Side-chain swaps in a minibinder against elongation factor P

The target is elongation factor P from Erythrobacteraceae, possibly a single domain of it.

Target sequence: MAMLYIAGMTVRAFASILALCASFLPSASPVAAHDIGVVPQGRYQCALPGDAEGRAYVAMPDLSFRISSASRYSHVSGKGIYLFEGDTLVFTRGPLKDMRLRRIPGGLFQQVKSDGTLGRVRCNRIAR

Starting binder sequence: QSEEEQEEDRKDAEEALKLQKYILEKYGLEDVFEEIEEAVKNKDAERLKELADEVRRKAGPDGQNLYNIMQIILEYVEKNQ

This is the structural model for those sequences.
Amino acid sequence: MAMLYIAGMTVRAFASILALCASFLPSASPVAAHDIGVVPQGRYQCALPGDAEGRAYVAMPDLSFRISSASRYSHVSGKGIYLFEGDTLVFTRGPLKDMRLRRIPGGLFQQVKSDGTLGRVRCNRIAR
Amino acid sequence: QSEEEQEEDRKDAEEALKLQKYILEKYGLEDVFEEIEEAVKNKDAERLKELADEVRRKAGPDGQNLYNIMQIILEYVEKNQ
Repeated sequence: MAMLYIAGMTVRAFASILALCASFLPSASPVAAHDIGVVPQGRYQCALPGDAEGRAYVAMPDLSFRISSASRYSHVSGKGIYLFEGDTLVFTRGPLKDMRLRRIPGGLFQQVKSDGTLGRVRCNRIAR
Repeated sequence: QSEEEQEEDRKDAEEALKLQKYILEKYGLEDVFEEIEEAVKNKDAERLKELADEVRRKAGPDGQNLYNIMQIILEYVEKNQ
């Protein structure tokens, strides 16, 4: 497959631009991005977790949701649609529209903030 | 069915179409999406049923999930024929 062709043709002095891109090595990981999954059915509670440093657990019921089918969710304020691609859960319609979560080990979902960094909020299934 | 419920159903179907387009393009199945769009325009529920099965067959392990998203579109078309 043709790789993205960079700059050997557009950077007259610096074939090294291609070499600098070597630190960004494409890998087999893109195949996983095509996996459209189902979030396990059940109720999910979202919260700021507590820790050993004394931070208190803080429930966030306004972010909590129920997964009802392969593409649908419900929330206290209404119903919506989600997409679960690879490890990324995005709410695409409904009260939680544009909320992003990342699947992490232990059956948990971690907040992804609008700038793409991970936030503190975690959601876990508390009932089937 | 209230007017508000009809509008929400329409928006759900529009989102389901956007998701189908996004996903089918990743599988190289743009031509199938064009057929889905035409069937929706024509309110052709029977064609949509055929296309849902085609999507299920062609998208490998993810086919069942794509089929399920398609059911949102199909339900809308059947309700509004």

Every structure and outcome described here is a prediction, and none rests on a binding measurement.

The first variant, D12Q + I23Y, scores far below the starting design, which serves as the reference until a variant outscores it. In the reference, D12 on the binder's first helix forms salt bridges with target R72 and R93 and touches target I81, while binder I23 rests against target I36. Glutamine lacks the charge and tyrosine needs more room, so either swap could be responsible. The variant cannot be placed reliably on the target, leaving its own contacts unknown.

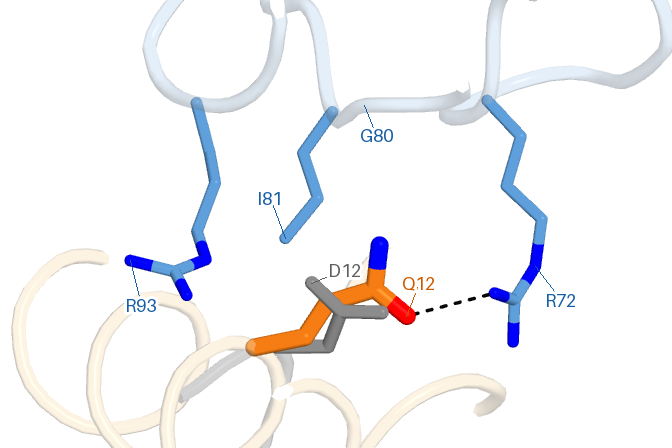
D12Q is shown with the old side chain in gray, the new one in orange, and target R72, G80, I81 and R93 in blue. Dashes in these pictures mark polar contacts in a single prediction; the text follows the consensus of the predictions, so the two can differ.

K11H is expected to reduce affinity. Binder K11 lies against target R93, a contact that two long basic side chains can make through their hydrocarbon portions. The shorter, stiffer histidine may be unable to reproduce it, although the modelled complex is too uncertain to confirm this.

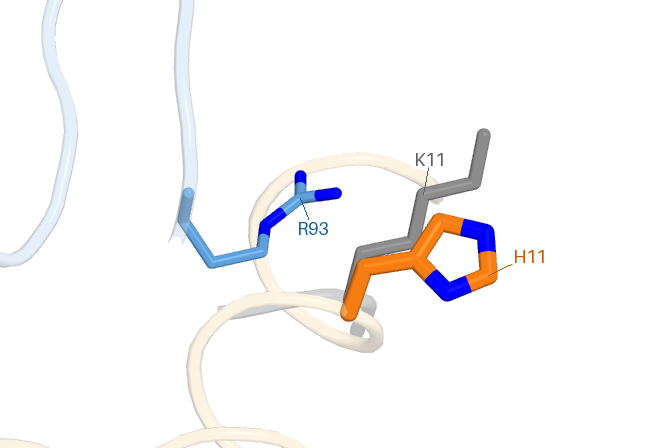
K11H is shown beside target R93.

E15D + L19M is predicted to be strongly deleterious. Binder E15 fits against target I81, T92 and R93 and hydrogen-bonds to T92, and binder L19 meets target L83. No dependable arrangement emerges for the variant. Both swaps conserve chemical character, but aspartate may fall short of the hydrogen bond, and flexible methionine may fit less snugly than leucine.

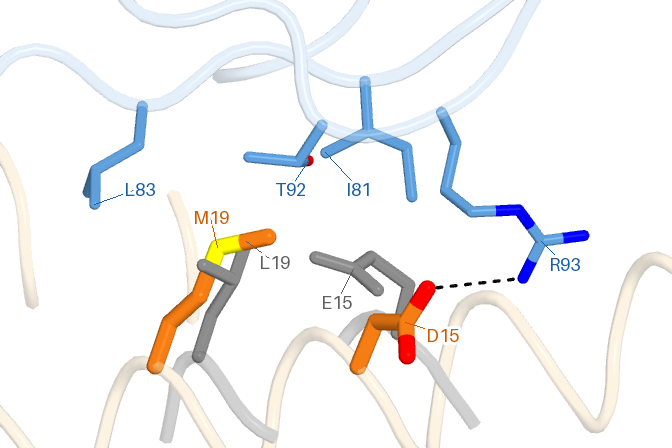
E15D + L19M is shown with target I81, L83, T92 and R93.

With Y27N + D62Y, the design scores far below the reference. Binder Y27 leans on target H34 and hydrogen-bonds to its backbone. D62, on the binder's fourth helix, bonds to the backbone of target I36 but sits near the like charge of target D35. Any relief of that repulsion is presumably outweighed by losing the ring at 27 or adding one at 62; the new contacts are unresolved.

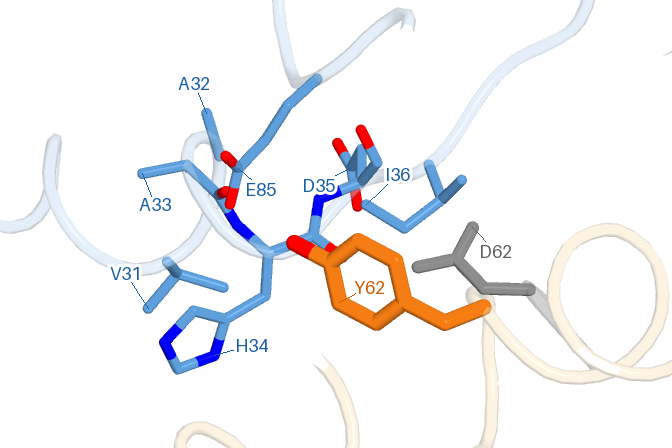
D62Y is overlaid on the reference pose, near target H34, D35, I36 and E85.

A large loss of affinity is expected for E15S + K26Y, whose position on the target is uncertain. Serine is probably too small to span the patch that binder E15 covers around target T92. Tyrosine, meanwhile, puts a rigid ring where binder K26 touches target H34, and the two effects cannot be separated.

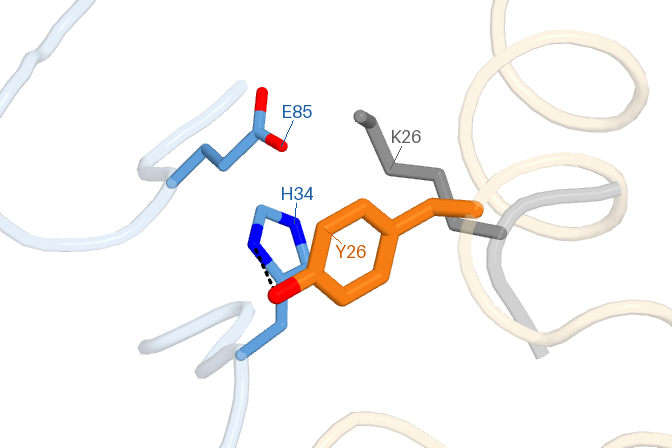
K26Y is shown with target H34 and E85.

K26H + Y27L scores below the reference. Both original residues contact target H34, and leucine has no hydroxyl with which to replace the tyrosine's hydrogen bond. A poorer hold on this target loop is plausible, but there is no trustworthy model of the new contacts.

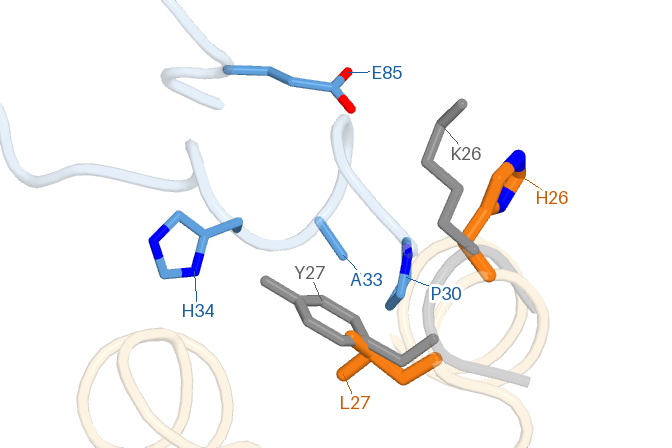
K26H + Y27L appears with target P30, A33, H34 and E85.

K11Y + L19Y is predicted to be highly deleterious. Aromatic rings replace the side chains that meet target R93 and L83, respectively. They may crowd the first helix away from the target's strands, though the variant has no well-defined placement against which to check this.

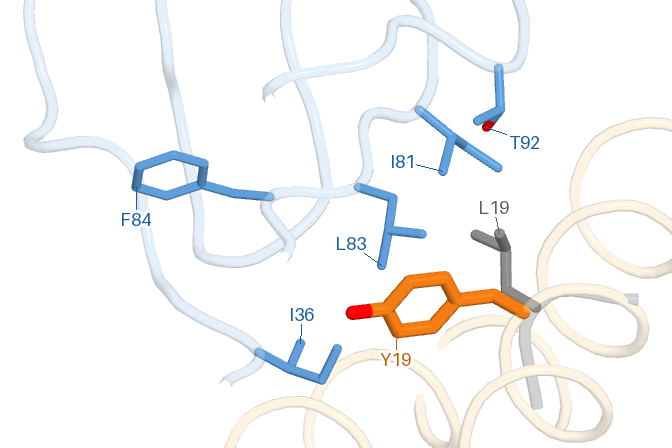
L19Y is overlaid on the reference pose, among target I36, I81, L83, F84 and T92.

D12W + N65E is expected to reduce affinity sharply. Tryptophan cannot form the salt bridges of binder D12. Binder N65 touches target I36 and G37 and hydrogen-bonds to the I36 backbone, and glutamate would bring a charge there while removing a hydrogen-bond donor. Either change could explain why no convincing complex is predicted.

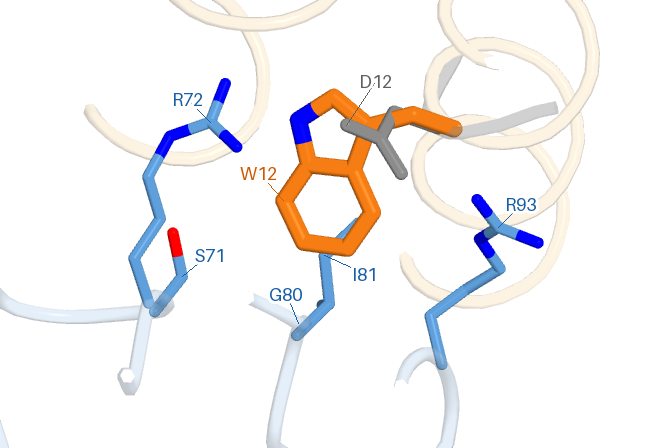
D12W is overlaid on the reference pose, with target S71, R72, I81 and R93.

D12A + L19F scores far below the reference, and its binding geometry is unclear. Alanine removes the acid facing target R72 and R93, while phenylalanine adds bulk beside target L83. Losing the charge at binder position 12 repeatedly accompanies a large drop, but always alongside another swap, so its share is uncertain.

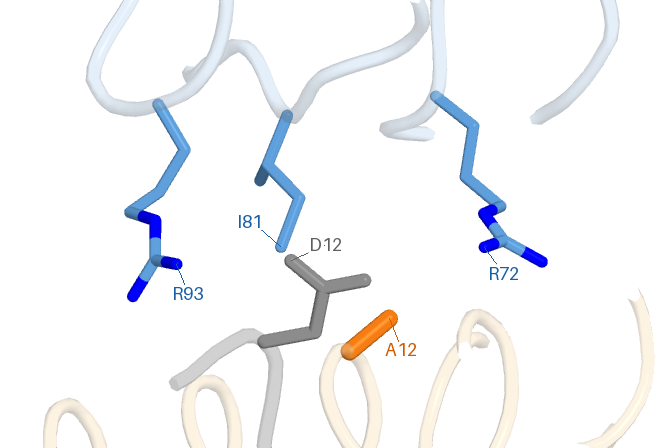
D12A is shown with target R72, I81 and R93.

N68G is expected to enhance affinity greatly, and this variant becomes the reference. Binder N68 rests against target A70, whereas G68 makes a backbone hydrogen bond to target S71. Glycine usually costs helix stability, but here removing the side chain probably lets the fourth helix approach the target loop more closely. Elsewhere, binder K26 gains a salt bridge with target E85, and binder D62 loses its hydrogen bond and contact with target I36.

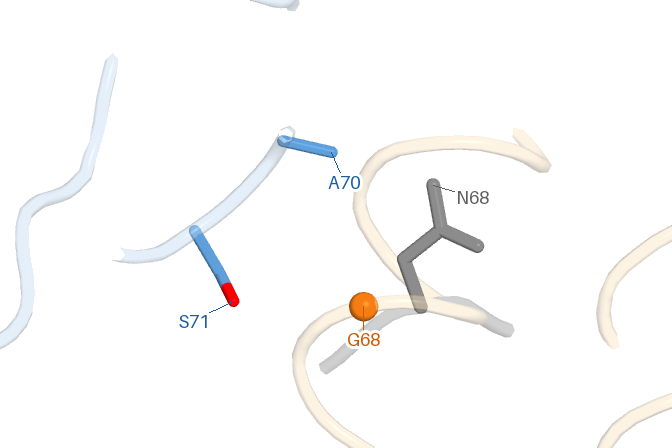
N68G is shown beside target A70 and S71.

E14K + E38Q is predicted to be beneficial, and both swaps join N68G in the reference. Neither binder position, on the first and second helices respectively, contacts the target consistently before or after. New contacts appear between binder L19 and target T92 and between binder I69 and target S71, but how the swaps would cause them is unexplained.

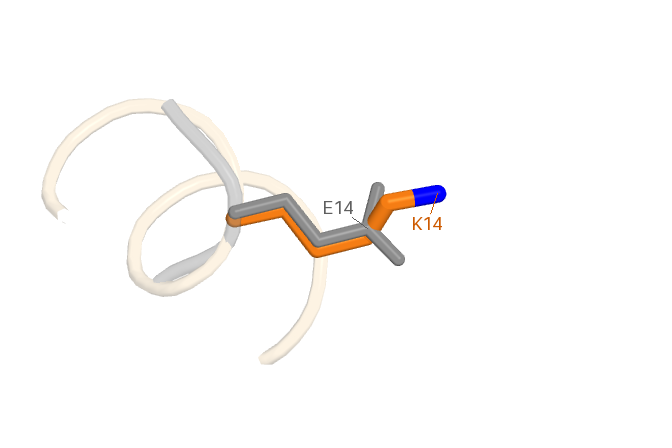
E14K is shown with no target residue near enough to draw.

E75R scores below the new reference. E75, on the binder's fourth helix, forms a salt bridge with target R72; arginine finds no lasting partner and may be repelled. Binder L19 also loses target T92, while binder N65 leaves target G37 and moves its hydrogen bond from the backbone of target I36 to that of A70.

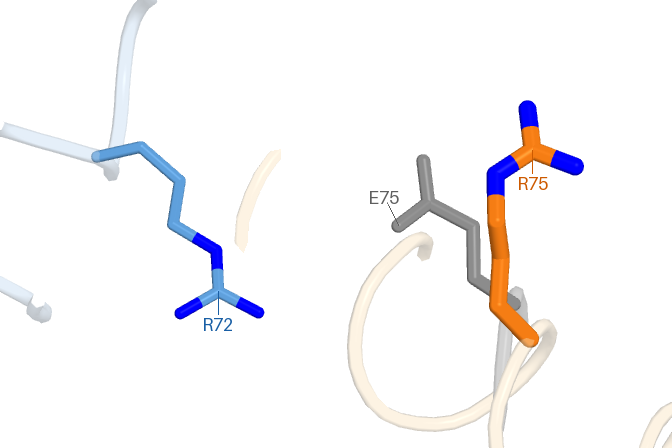
E75R is shown with target R72.

K21R + I69H is expected to enhance affinity, and both swaps are carried into the reference. Binder position 21 makes no persistent target contact with either side chain. At 69, histidine still touches target S71 but exchanges a backbone hydrogen bond to it for a bond to the backbone of target Y82. That link to a strand makes I69H the likelier contributor, although it is not tested alone.

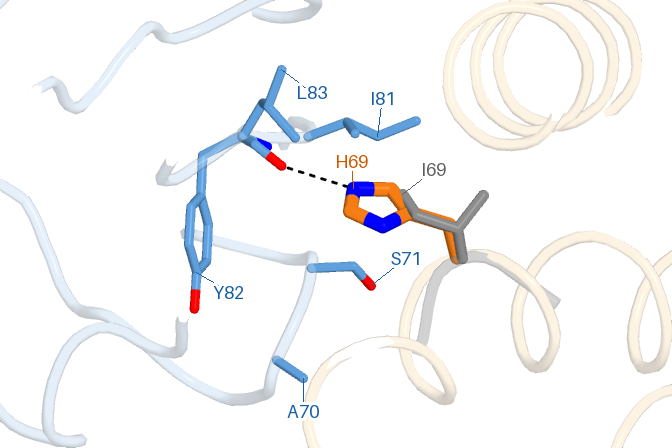
I69H appears among target A70, S71, I81, Y82 and L83.

For L66F + E75Q, the predicted effect is deleterious. Binder L66 touches target I36 and binder E75 pairs with target R72, and neither replacement keeps a stable contact. Binder I23 and Y27 also lose their hold on target I36, suggesting that phenylalanine disturbs the cluster around it. Binder N65 gains contacts with target A70, L83 and F84, which apparently do not compensate.

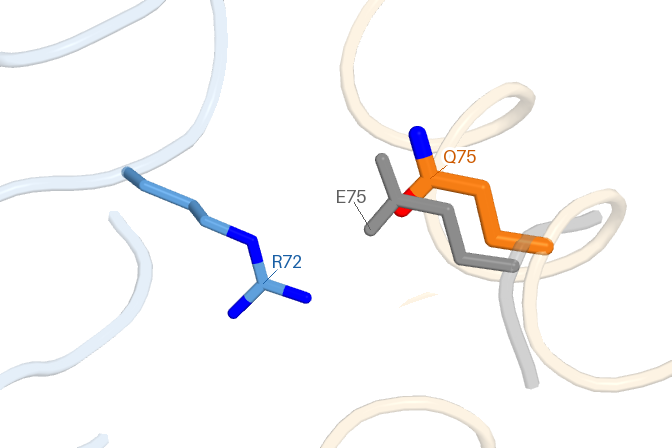
E75Q is shown with target R72.

D12E + K26Q scores below the reference. In the current reference, binder D12 pairs with target R93; the longer glutamate pairs with target R72 instead, still touching I81. Binder Q26 stays against target H34 but lacks the salt bridge to target E85. Binder K11 and E15 also lose packing against target R93 and T92, respectively. Either altered ion pair could account for the decline.

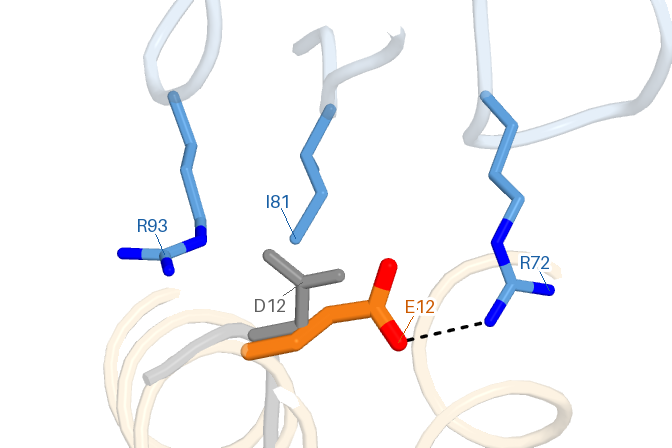
D12E is shown with target R72, I81 and R93.

Reduced affinity is expected for G68Y. Like the original asparagine, tyrosine lies against target A70, and the backbone hydrogen bond to target S71 disappears. So do the bond from binder H69 to target Y82 and the contact of binder L19 with target T92. This supports the inference that a sizeable side chain at 68 obstructs close approach.

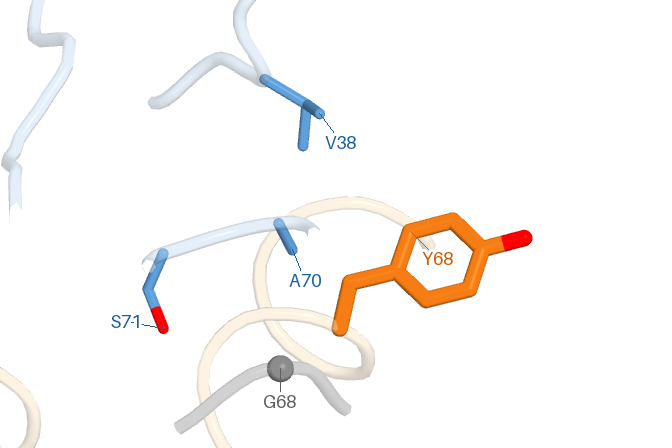
G68Y appears with target V38, A70 and S71.

E75D is predicted to be about neutral, and the reference keeps E75. The shorter aspartate loses the salt bridge with target R72 at no evident cost. Since the variants with arginine or glutamine here score lower, negative charge near R72 may matter more than a fixed ion pair, though the glutamine result is confounded by L66F.

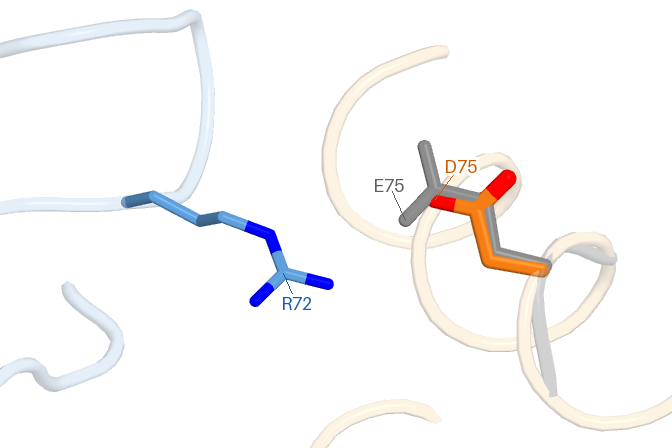
E75D is shown with target R72.

Y22L scores far below the reference. Y22, on the binder's first helix, covers target L83 and E85 and hydrogen-bonds to E85, whereas leucine holds neither. The binder shifts: its E15 loses target I81 and the bond to T92, its I23 leaves target I36, and its D62 approaches the like charge of target E85. The tyrosine therefore seems to help position the whole interface.

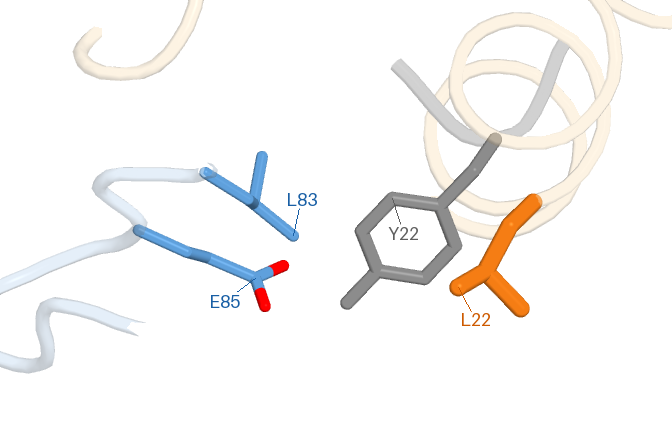
Y22L is shown beside target L83 and E85.

The best design carries E14K + K21R + E38Q + N68G + I69H. It scores far above the starting design, and its interface is predicted with confidence.

Final binder sequence: QSEEEQEEDRKDAKEALKLQRYILEKYGLEDVFEEIEQAVKNKDAERLKELADEVRRKAGPDGQNLYGHMQIILEYVEKNQ

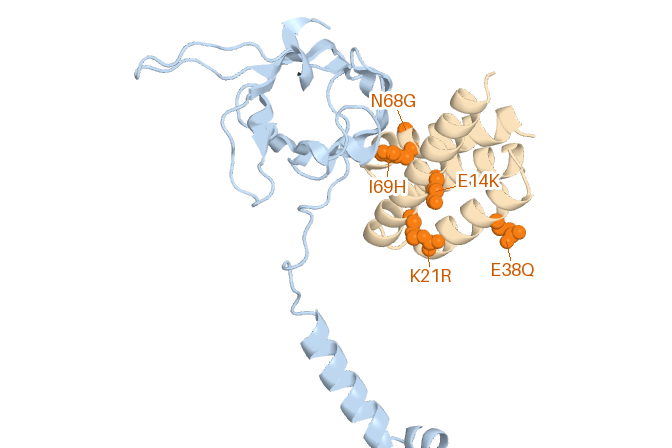
The final complex is shown with the target in pale blue, the binder in pale orange, and side chains that differ from the start as orange spheres.

The predictions favor a binder that engages this target through its first and fourth helices. Acids at binder positions 8, 12 and 75 face target R93 and R72, with K11 alongside, E15 reaching target T92 and K26 pairing with target E85. Aliphatic L19, I23, L66 and I72 cover the hydrophobic target residues I36, I81 and L83. Binder Y22 supplies a ring and a hydrogen bond at target L83 and E85, while binder Y27, N65 and H69 bond to the target's backbone.

Single swaps give the clearest support for glycine at 68 and tyrosine at 22, and suggest that either acid serves at 75. The predictions disfavor large side chains at 68, positive charge at 75 and histidine at 11. On the weaker evidence of paired swaps, they also disfavor neutralizing D12, shortening E15, replacing K26 or Y27, and putting aromatic rings at 19, 23 or 66.